User: The target is an HPr family phosphocarrier protein, and the binder is an antibody Fv. Where do they meet?

Target sequence: MLETTAVITLDTIQRVKNFVEVVTKYDEEITIKSHRYEVNAKSIMAIFSLNLLEPINVCLYCDDSSVVKRFVDDMKGFEKI

Starting design: VH: EVQLQQSGTVLARPGASVKMSCKASGYTLIDRNIHWVKQRPGQGLEWIGTIDIELDQTSYNQKFKGKAKLTAVTSASTAYMEVSSLTNEDSAVYYCTRRSDDDRIGLAYWGQGTSVTVSS VL: DVLMTQTPLSLPVSLGDQASISCRSSQSLVRPSGNTPLEWYLQKPGQSPKLLIYKVSNRASGVPDRFSGSGSGTDFTLKISRVEAEDLGVYYCFQSRYAPTFGGGTKLEIK

Backbone model:
Amino acid sequence: MLETTAVITLDTIQRVKNFVEVVTKYDEEITIKSHRYEVNAKSIMAIFSLNLLEPINVCLYCDDSSVVKRFVDDMKGFEKI
Amino acid sequence: EVQLQQSGTVLARPGASVKMSCKASGYTLIDRNIHWVKQRPGQGLEWIGTIDIELDQTSYNQKFKGKAKLTAVTSASTAYMEVSSLTNEDSAVYYCTRRSDDDRIGLAYWGQGTSVTVSS
Amino acid sequence: DVLMTQTPLSLPVSLGDQASISCRSSQSLVRPSGNTPLEWYLQKPGQSPKLLIYKVSNRASGVPDRFSGSGSGTDFTLKISRVEAEDLGVYYCFQSRYAPTFGGGTKLEIK
């Protein structure tokens, strides 16, 4: 399965809430990698265990190219300006 | 029905390259990644790499970087693998394979394999 | 790379016997979601591999219920409750939590 990575910033509670709402619509595995940690992107509690003041890597694991394209578009709303 | 039809047996010389094909039918080739697997005579299975054909992205087993090259021609509904600088260690059956439509399930569709023999 | 160690290498059985095949990974295969992408494949003589079990314990479509998978973390088992002649071949475990790797294989053969 190919891993697709997006780099985002979740530096407010509202951005975390919006992000979780987006990723929970996916059936596919989505994780967040930050330094040595890897957590479930669909778990709001797990996200708050990370250092959210820095950019984080969101990883999608999927062989379906149409899902990958949608994921990339959805993550654009969370990229650092 | 989903089918992966692979090219025929290849006899090759050391140092040459071989390019084998995997023709997809029963679905649109670019919709799903194609994986490639190696099996030497009497040996186990070894994952080579994966190609996302629509996005033209590849991921390789480190052992096969520079040895194998994955490509595709969408208009021909065909994925390809080229194995270069052939040695006796490259003599094997090579499979193309695809995951089920549900990514949670495994590699559900397999080609019949391409046998490559490298003779000195 | 994740090493997948299968035991035994060869498993001679009589028809109707129960067979048990072990697969051990060098690190946990559990994703943060709790899912474990551990699969079992059968390669019959002269054929391509065929998916039997996915996510540790789920049978693929068309796989008889005499096949069952179990395990967690790093230790996994495939069981065949009543071996039939059509079950002959080499069984492989496979993980895709990390860069994909197969186990070394277990050959099921009739005594």
């Amino acid at each position: 399965m190919l891993e697709t990575t997006a780099v985002i910033t979740l530096d407010t509670i509202q951005r975390v809430k919006n992000f979780v709402e987006v990723v929970t619509k996916y059936d596919e595995e989505i994780t967040i990698k930050s330094h040595r940690y890897e957590v479930n992107a669909k778990s709001i509690m797990a996200i708050f265990s990370l250092n959210l003041l820095e950019p984080i890597n969101v990883c999608l694991y999927c062989d379906d190219s149409s899902v990958v394209k949608r994921f990339v578009d959805d993550m654009k709303g969370f990229e650092k300006i | 029905e989903v089918q992966l039809q692979q090219s025929g047996t290849v006899l090759a010389r050391p140092g040459a390259s071989v390019k084998m094909s995997c023709k997809a039918s029963g679905y649109t080739l670019i919709d799903r990644n194609i994986h490639w697997v190696k099996q030497r005579p009497g040996q186990g299975l070894e994952w080579i790499g994966t190609i996302d054909i629509e996005l033209d992205q590849t991921s390789y087993n480190q052992k096969f970087k520079g040895k194998a090259k994955l490509t595709a021609v969408t208009s021909a509904s065909t994925a390809y693998m080229e194995v270069s600088s052939l040695t006796n260690e490259d003599s094997a059956v090579y499979y193309c394979t695809r995951r089920s439509d549900d990514d949670r399930i495994g590699l559900a569709y397999w080609g019949q394999g391409t046998s490559v023999t490298v003779s000195s | 790379d994740v090493l997948m160690t299968q035991t035994p290498l060869s498993l001679p059985v009589s028809l109707g016997d129960q067979a048990s095949i072990s697969c051990r990974s060098s690190q946990s295969l559990v994703r943060p979601s709790g899912n474990t992408p551990l699969e079992w494949y059968l390669q019959k003589p002269g054929q391509s591999p065929k998916l039997l079990i996915y996510k540790v314990s789920n049978r693929a479509s068309g796989v008889p219920d005499r096949f069952s998978g179990s395990g967690s973390g790093t230790d996994f088992t495939l069981k065949i409750s009543r071996v039939e002649a059509e079950d002959l071949g080499v069984y492989y475990c496979f993980q895709s939590r990390y860069a994909p790797t197969f186990g070394g294989g277990t050959k099921l053969e009739i005594k």

Advisor: The site is largely acidic. It spans the target's Met1 and Leu2, the region around Glu29, a strand from Glu38 to Asn40, and a loop carrying Asp63 and Asp64 that leads into a helix with Ser65, Val68 and Lys69. The heavy chain covers that loop and helix, while the light chain faces Glu29 and the strand.

Binder residues carry H: for heavy or L: for light, numbered sequentially along each chain, and unprefixed residues are the target's. All structures and binding changes here are computed predictions, not measurements.

User: With the starting design as the parent, the running best, what do L:Ser33 to Arg and L:Asn35 to Val do?

Advisor: This candidate is predicted to bind far more weakly. Both original side chains hydrogen-bond to Glu29. Valine cannot do so, and arginine may be too long despite its complementary charge. With no reliable pose for the candidate, that remains an inference.

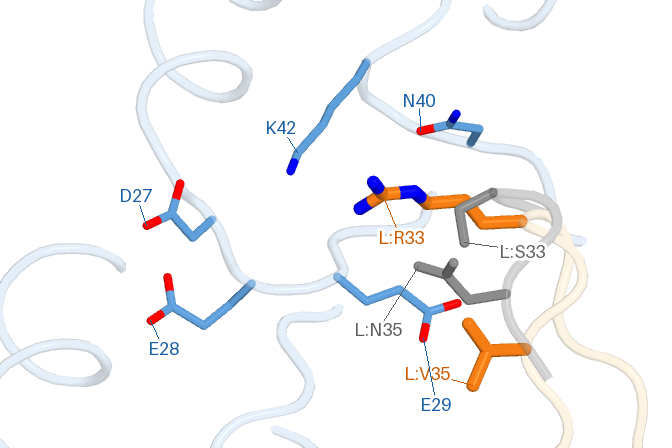
L:Ser33 to Arg and L:Asn35 to Val near Glu29 and Asn40, with old side chains gray, new ones orange and target residues blue. These views use one predicted model apiece and draw its polar contacts as dashes; the text counts only contacts that most of the models share.

User: What about H:Arg99 to Lys, L:Ser33 to Val and L:Asn35 to Tyr?

Advisor: Predicted binding is again much weaker, and the binder's placement is uncertain. The same small polar partners of Glu29 are replaced, along with the arginine that lies against Met1 and Asp63. Disturbing the bonds to Glu29 is a plausible shared cause, though it is not isolated.

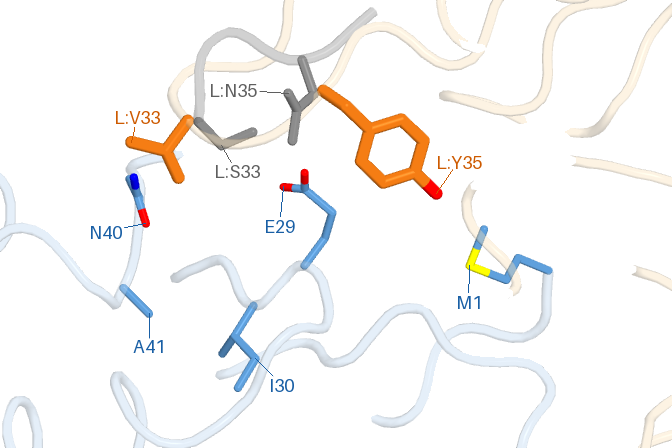
L:Ser33 to Val and L:Asn35 to Tyr, overlaid on the parent's pose near Glu29 and Asn40.

User: And H:Arg32 to Asn with H:Asp52 to Ser?

Advisor: The pair is predicted to bind far more weakly, with no dependable structure. In the parent, H:Arg32 forms a salt bridge with Asp64, whereas H:Asp52 only grazes Leu2 and Ser65. A short, neutral asparagine cannot make that bridge, so it is the likelier culprit.

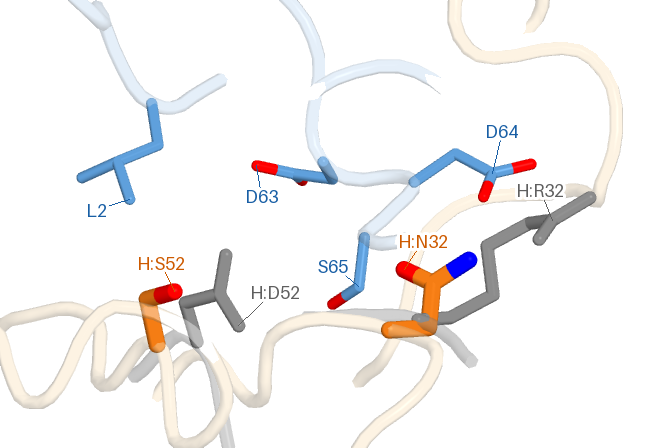
H:Arg32 to Asn and H:Asp52 to Ser, with Leu2, Asp64 and Ser65.

User: How does H:Arg99 to Ala with H:Asp103 to Arg fare?

Advisor: It is predicted to bind more weakly. H:Arg103 removes a like-charge pairing with Asp63 and makes salt bridges to Asp27, Glu28 and Asp64, but gives up the hydrogen bond to the Asp63 backbone. H:Ala99 no longer reaches Met1, and H:Glu54 stops packing against Lys69. The new charge pairs apparently do not repay those losses.

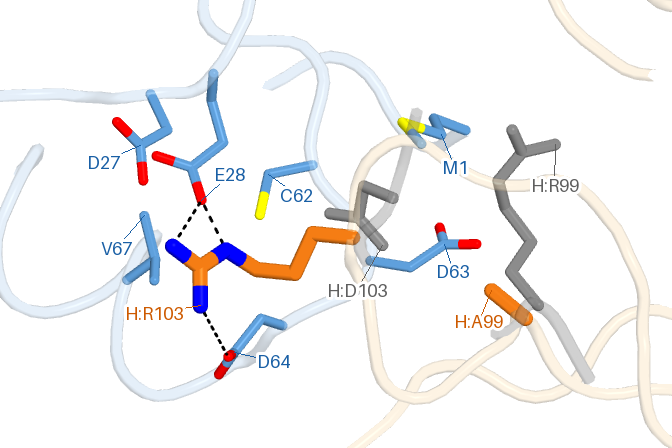
H:Asp103 to Arg and H:Arg99 to Ala among Met1, Asp27, Glu28, Asp63 and Asp64.

User: What does H:Asp103 to Glu do alone?

Advisor: Predicted binding is about the same, so the parent stays. The longer acid bonds to the backbone of Asp64 as well as Asp63, but remains close to the negative charge of Asp63. Meanwhile, H:Asn33 loses its contact with Leu2.

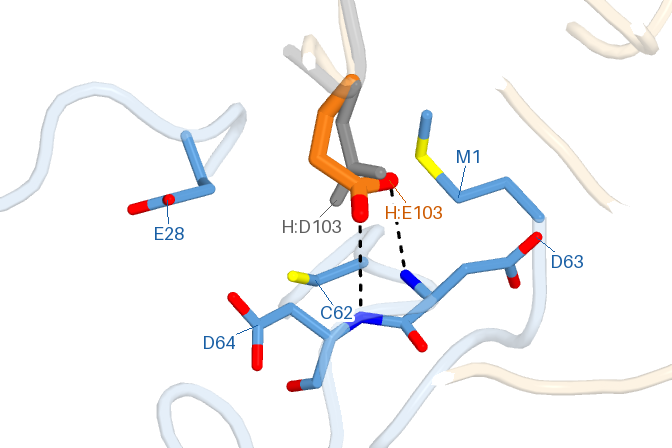
H:Asp103 to Glu beside Cys62, Asp63 and Asp64.

User: And H:Arg32 to Lys?

Advisor: This candidate is predicted to bind about as tightly as the parent and is not kept. Lysine still rests against Asp64, though without the salt bridge. That suggests a long, positive side chain can suffice without that exact bond.

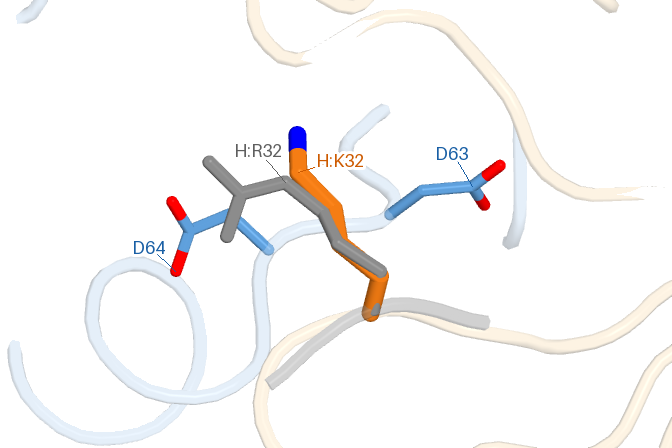
H:Arg32 to Lys next to Asp63 and Asp64.

User: What happens with H:Ser59 to Leu, L:Pro32 to Leu and L:Ser33 to Lys?

Advisor: Modelled binding weakens sharply, and no trustworthy pose emerges. In the parent, L:Pro32 nestles against Thr31, Glu38, Val39 and Asn40, L:Ser33 bonds to Glu29, and H:Ser59 hardly reaches Leu2. Larger side chains may spoil the light-chain loop's close fit, but the three effects cannot be separated.

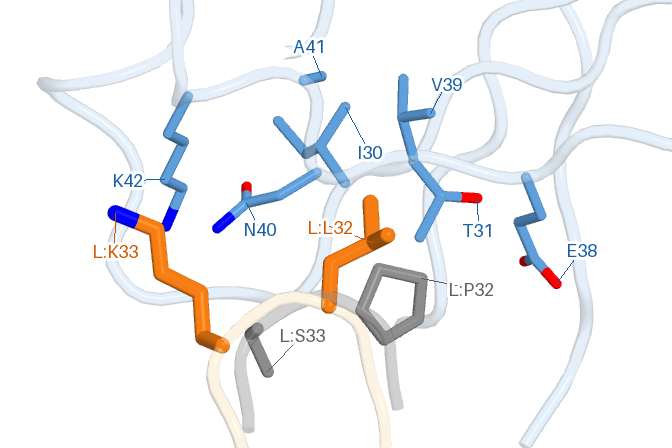
L:Pro32 to Leu and L:Ser33 to Lys, overlaid on the parent's pose near Thr31, Glu38, Val39 and Asn40.

User: What about H:Asn33 to His?

Advisor: It is predicted to bind more tightly and becomes the parent. Like asparagine, histidine touches Leu2 and Asp63 and bonds to Asp63 through both backbone and side chain. Elsewhere, some packing against Val68 and Lys69 disappears, so the contacts do not explain the gain.

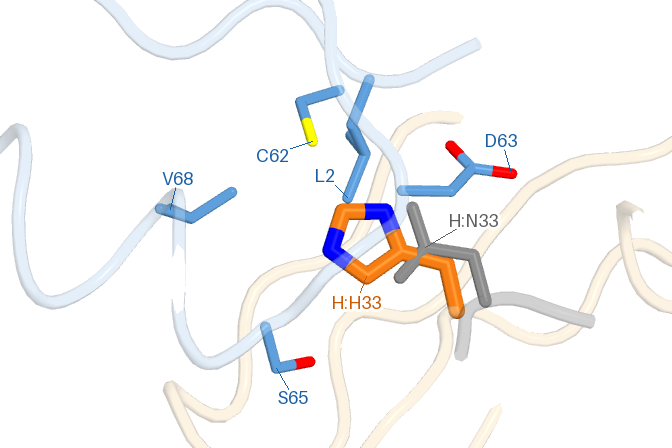
H:Asn33 to His with Leu2, Asp63 and Ser65.

User: What follows from H:His33 to Asn, H:Asp52 to Ser and H:Ile53 to Pro?

Advisor: Predicted binding hardly moves, and the parent keeps H:His33. Asparagine retains the Asp63 bonds but leaves Leu2, H:Ser52 only brushes the target, and neither residue at H:53 makes lasting contact. Packing against Val68 and Lys69 returns. Since asparagine alone is less favorable, the other two mutations seem to compensate.

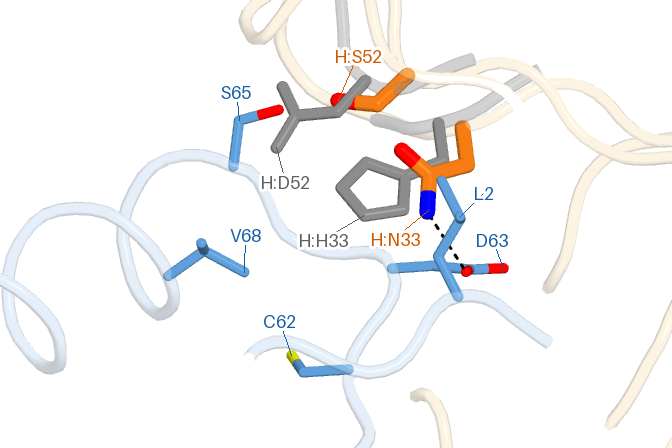
H:His33 to Asn and H:Asp52 to Ser near Leu2, Asp63 and Ser65.

User: And H:Asp31 to Gly?

Advisor: The candidate is predicted to bind more weakly. The backbone hydrogen bond to Ser65 survives, and H:Leu55 regains Val68, so the contacts offer no clear reason. Glycine might loosen the loop in this parent.

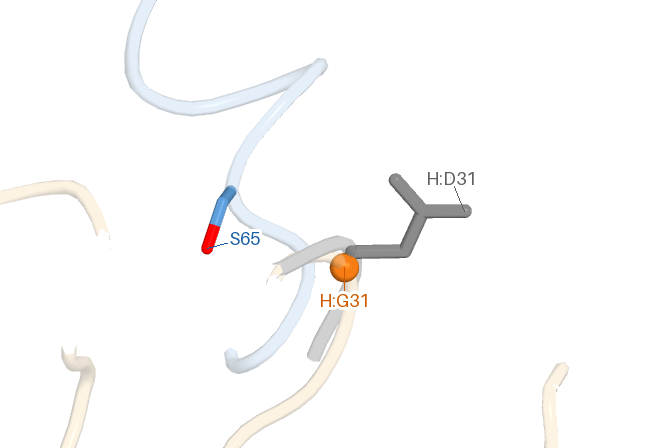
H:Asp31 to Gly beside Ser65.

User: How about H:Ile30 to Lys with L:Pro32 to Tyr?

Advisor: Weaker binding is predicted. H:Lys30 keeps the backbone bond to Ser65, while L:Tyr32 retains proline's contacts and adds hydrogen bonds to Glu29 and Glu38. Those gains do not account for the result. Losing proline's rigidity could matter, as could the new lysine.

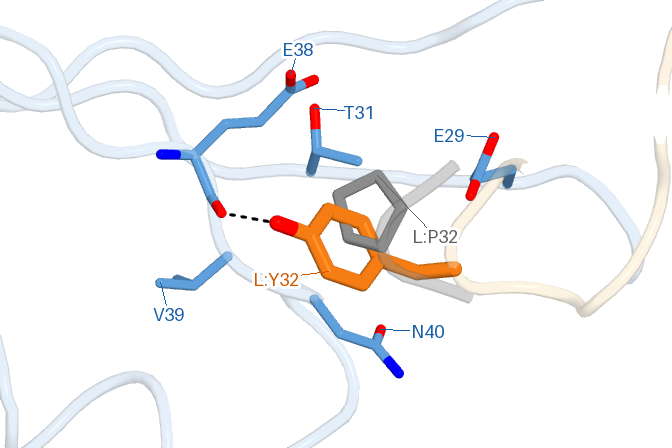
L:Pro32 to Tyr with Glu29, Thr31, Glu38, Val39 and Asn40.

User: What do H:Ile51 to Val and H:Thr58 to Pro do?

Advisor: This pair is predicted to bind far more weakly and cannot be placed with confidence. H:Ile51 has no stable target contact, and H:Thr58 merely skims Leu2. The damage may be internal, perhaps from proline distorting the backbone that supports the binding loop.

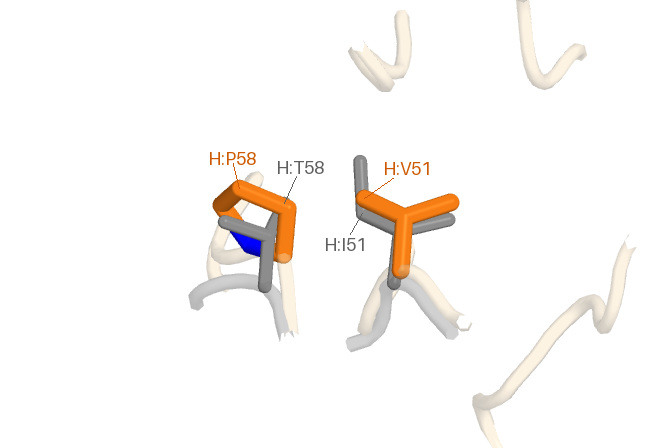
H:Thr58 to Pro and H:Ile51 to Val, overlaid on the parent's pose with no target residue close enough to draw.

User: And H:Arg32 to His, H:His33 to Gln and H:Asp103 to Tyr?

Advisor: Computed binding falls steeply, leaving the pose unresolved. The original residues supply the salt bridge to Asp64 and hydrogen bonds to Asp63. Replacing them together probably dismantles the grip on that loop, though no single mutation can be blamed.

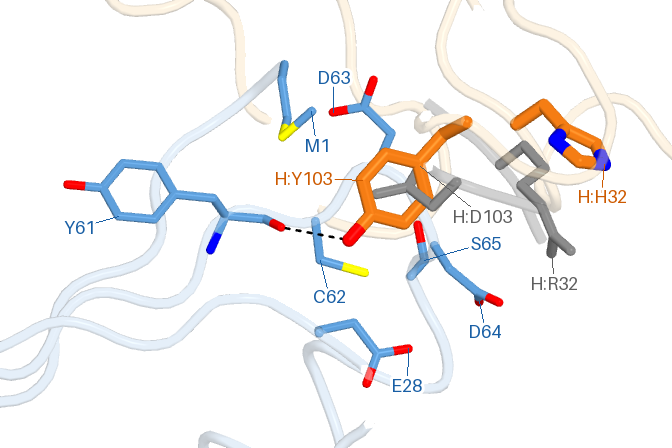
H:Asp103 to Tyr and H:Arg32 to His around Cys62, Asp63 and Asp64.

User: What about L:Arg31 to Lys?

Advisor: It is predicted to bind more weakly. Arginine lies against Glu29 and Tyr61, whereas lysine forms a salt bridge with Glu29 and loses Tyr61. This suggests that a broad packing surface is worth more here than a charge pair.

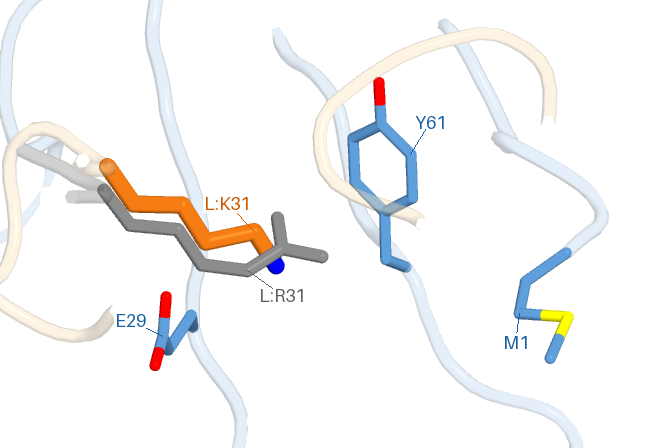
L:Arg31 to Lys near Met1, Glu29 and Tyr61.

User: What happens with H:Asp31 to Gly, H:Asp52 to Ser and L:Arg31 to Phe?

Advisor: This candidate is predicted to bind far more tightly, and all three mutations pass into the new parent. L:Phe31 keeps arginine's contacts with Glu29 and Tyr61 and also covers Thr31, as a flat ring is well suited to do. H:Ser52 hydrogen-bonds to Ser65, which aspartate only grazes, and H:Gly31 keeps its backbone bond. H:Glu54 and H:Leu55 gain packing against the helix, although H:Ile30 loses its bond to Ser65.

Glycine alone is unfavorable, so the gain probably comes from phenylalanine, serine or the combination.

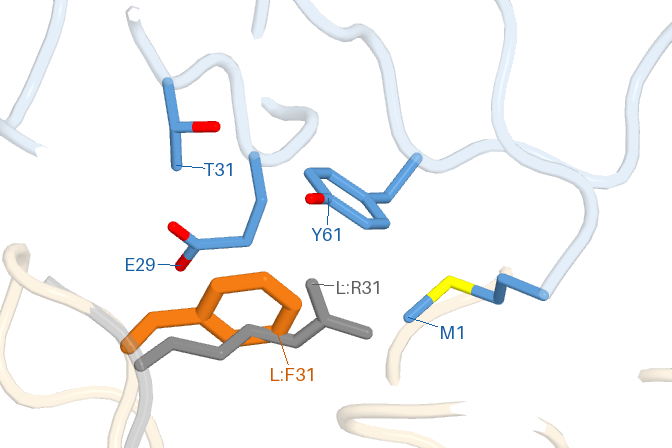
L:Arg31 to Phe with Glu29, Thr31 and Tyr61.

User: What do H:His33 to Asn and H:Ile53 to Pro do in this parent?

Advisor: Tighter binding is predicted, and both are carried forward. In this parent the histidine side chain bonds to Ser65. Asparagine bonds to Asp63 instead and gives up Leu2, while H:Glu54 takes over from H:Ser52 in bonding to Ser65. H:Pro53 has no persistent target contact, so it may act by shaping the loop, but the credit belongs to the pair.

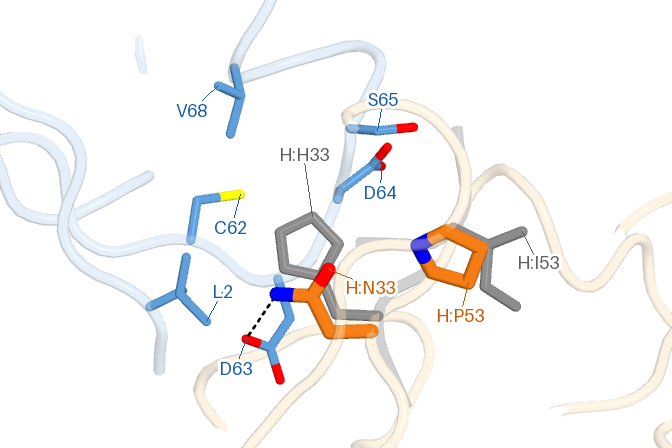
H:His33 to Asn and H:Ile53 to Pro near Leu2, Asp63 and Ser65.

User: And H:Gly31 to Tyr?

Advisor: Predicted binding is essentially unchanged, so glycine stays. Both residues hold Ser65 through their backbone, and the ring finds no contact of its own.

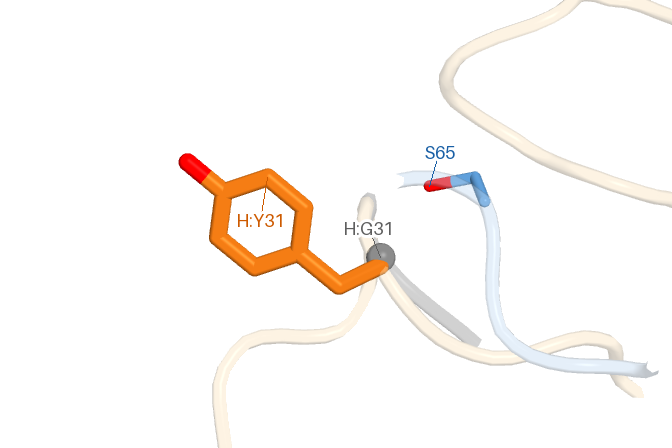
H:Gly31 to Tyr beside Ser65.

User: How does H:Arg32 to Asn with L:Ser96 to Tyr fare?

Advisor: It is predicted to bind far more weakly, in a different pose. H:Asn32 loses Asp64 and finds no steady partner. L:Tyr96 lies against Tyr37 and Val39, whereas serine only brushes Met1. Both candidates containing H:Asn32 fare badly, which points to the lost arginine, though neither isolates it.

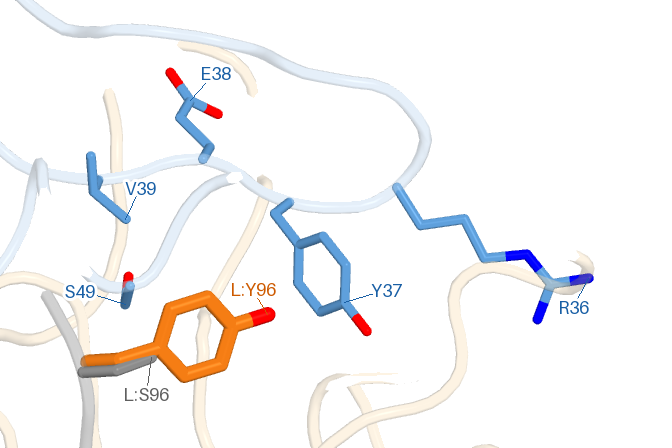
L:Ser96 to Tyr near Tyr37 and Val39, with the parent overlaid on the candidate's pose.

User: Which design comes out best overall?

Advisor: The one carrying H:Asp31 to Gly, H:Asp52 to Ser, H:Ile53 to Pro and L:Arg31 to Phe, with H:Asn33 restored. It is predicted to bind far more tightly than the start, with a confidently modelled interface.

Final design: VH: EVQLQQSGTVLARPGASVKMSCKASGYTLIGRNIHWVKQRPGQGLEWIGTISPELDQTSYNQKFKGKAKLTAVTSASTAYMEVSSLTNEDSAVYYCTRRSDDDRIGLAYWGQGTSVTVSS VL: DVLMTQTPLSLPVSLGDQASISCRSSQSLVFPSGNTPLEWYLQKPGQSPKLLIYKVSNRASGVPDRFSGSGSGTDFTLKISRVEAEDLGVYYCFQSRYAPTFGGGTKLEIK

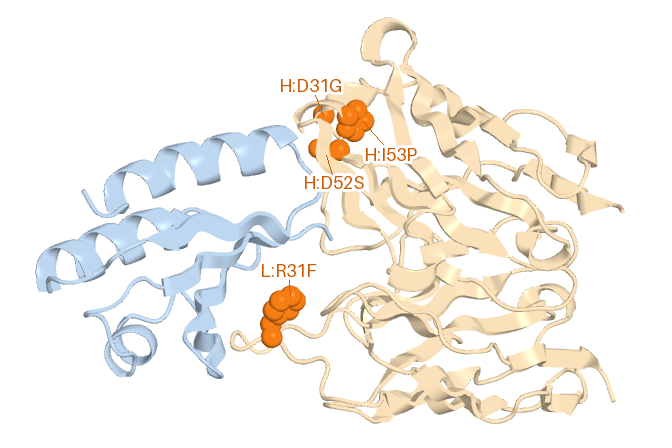
The whole final complex, with the target pale blue, the binder pale orange and side chains that differ from the start as orange spheres.

User: What does this target want from a binder?

Advisor: The predictions favor a polar grip on the Asp63 and Asp64 loop: a long, positive side chain at H:32, asparagine or histidine at H:33 depending on its neighbors, and H:His35 bonding to Asp63. H:Arg99 covers Met1 and Asp63, and either acid at H:103 can bond to the loop's backbone. Along the helix, H:Glu54 pairs with Lys69, H:Leu55 supplies hydrophobic packing, and H:31 holds Ser65 through its backbone, with H:Ser52 and H:Pro53 favored in combination with other mutations.

On the light chain, they favor a broad, flat side chain such as phenylalanine at L:31, proline at L:32 against the strand, small polar residues at L:33 and L:35 near Glu29, and L:Arg97 paired with Glu38.

They argue against bulky or nonpolar replacements at L:33 and L:35, shortening H:Arg32 and putting proline at H:58, although these warnings all come from combined mutations. They also discourage adding positive charge merely because the site is acidic, since new salt bridges do not improve predicted binding where existing packing is lost.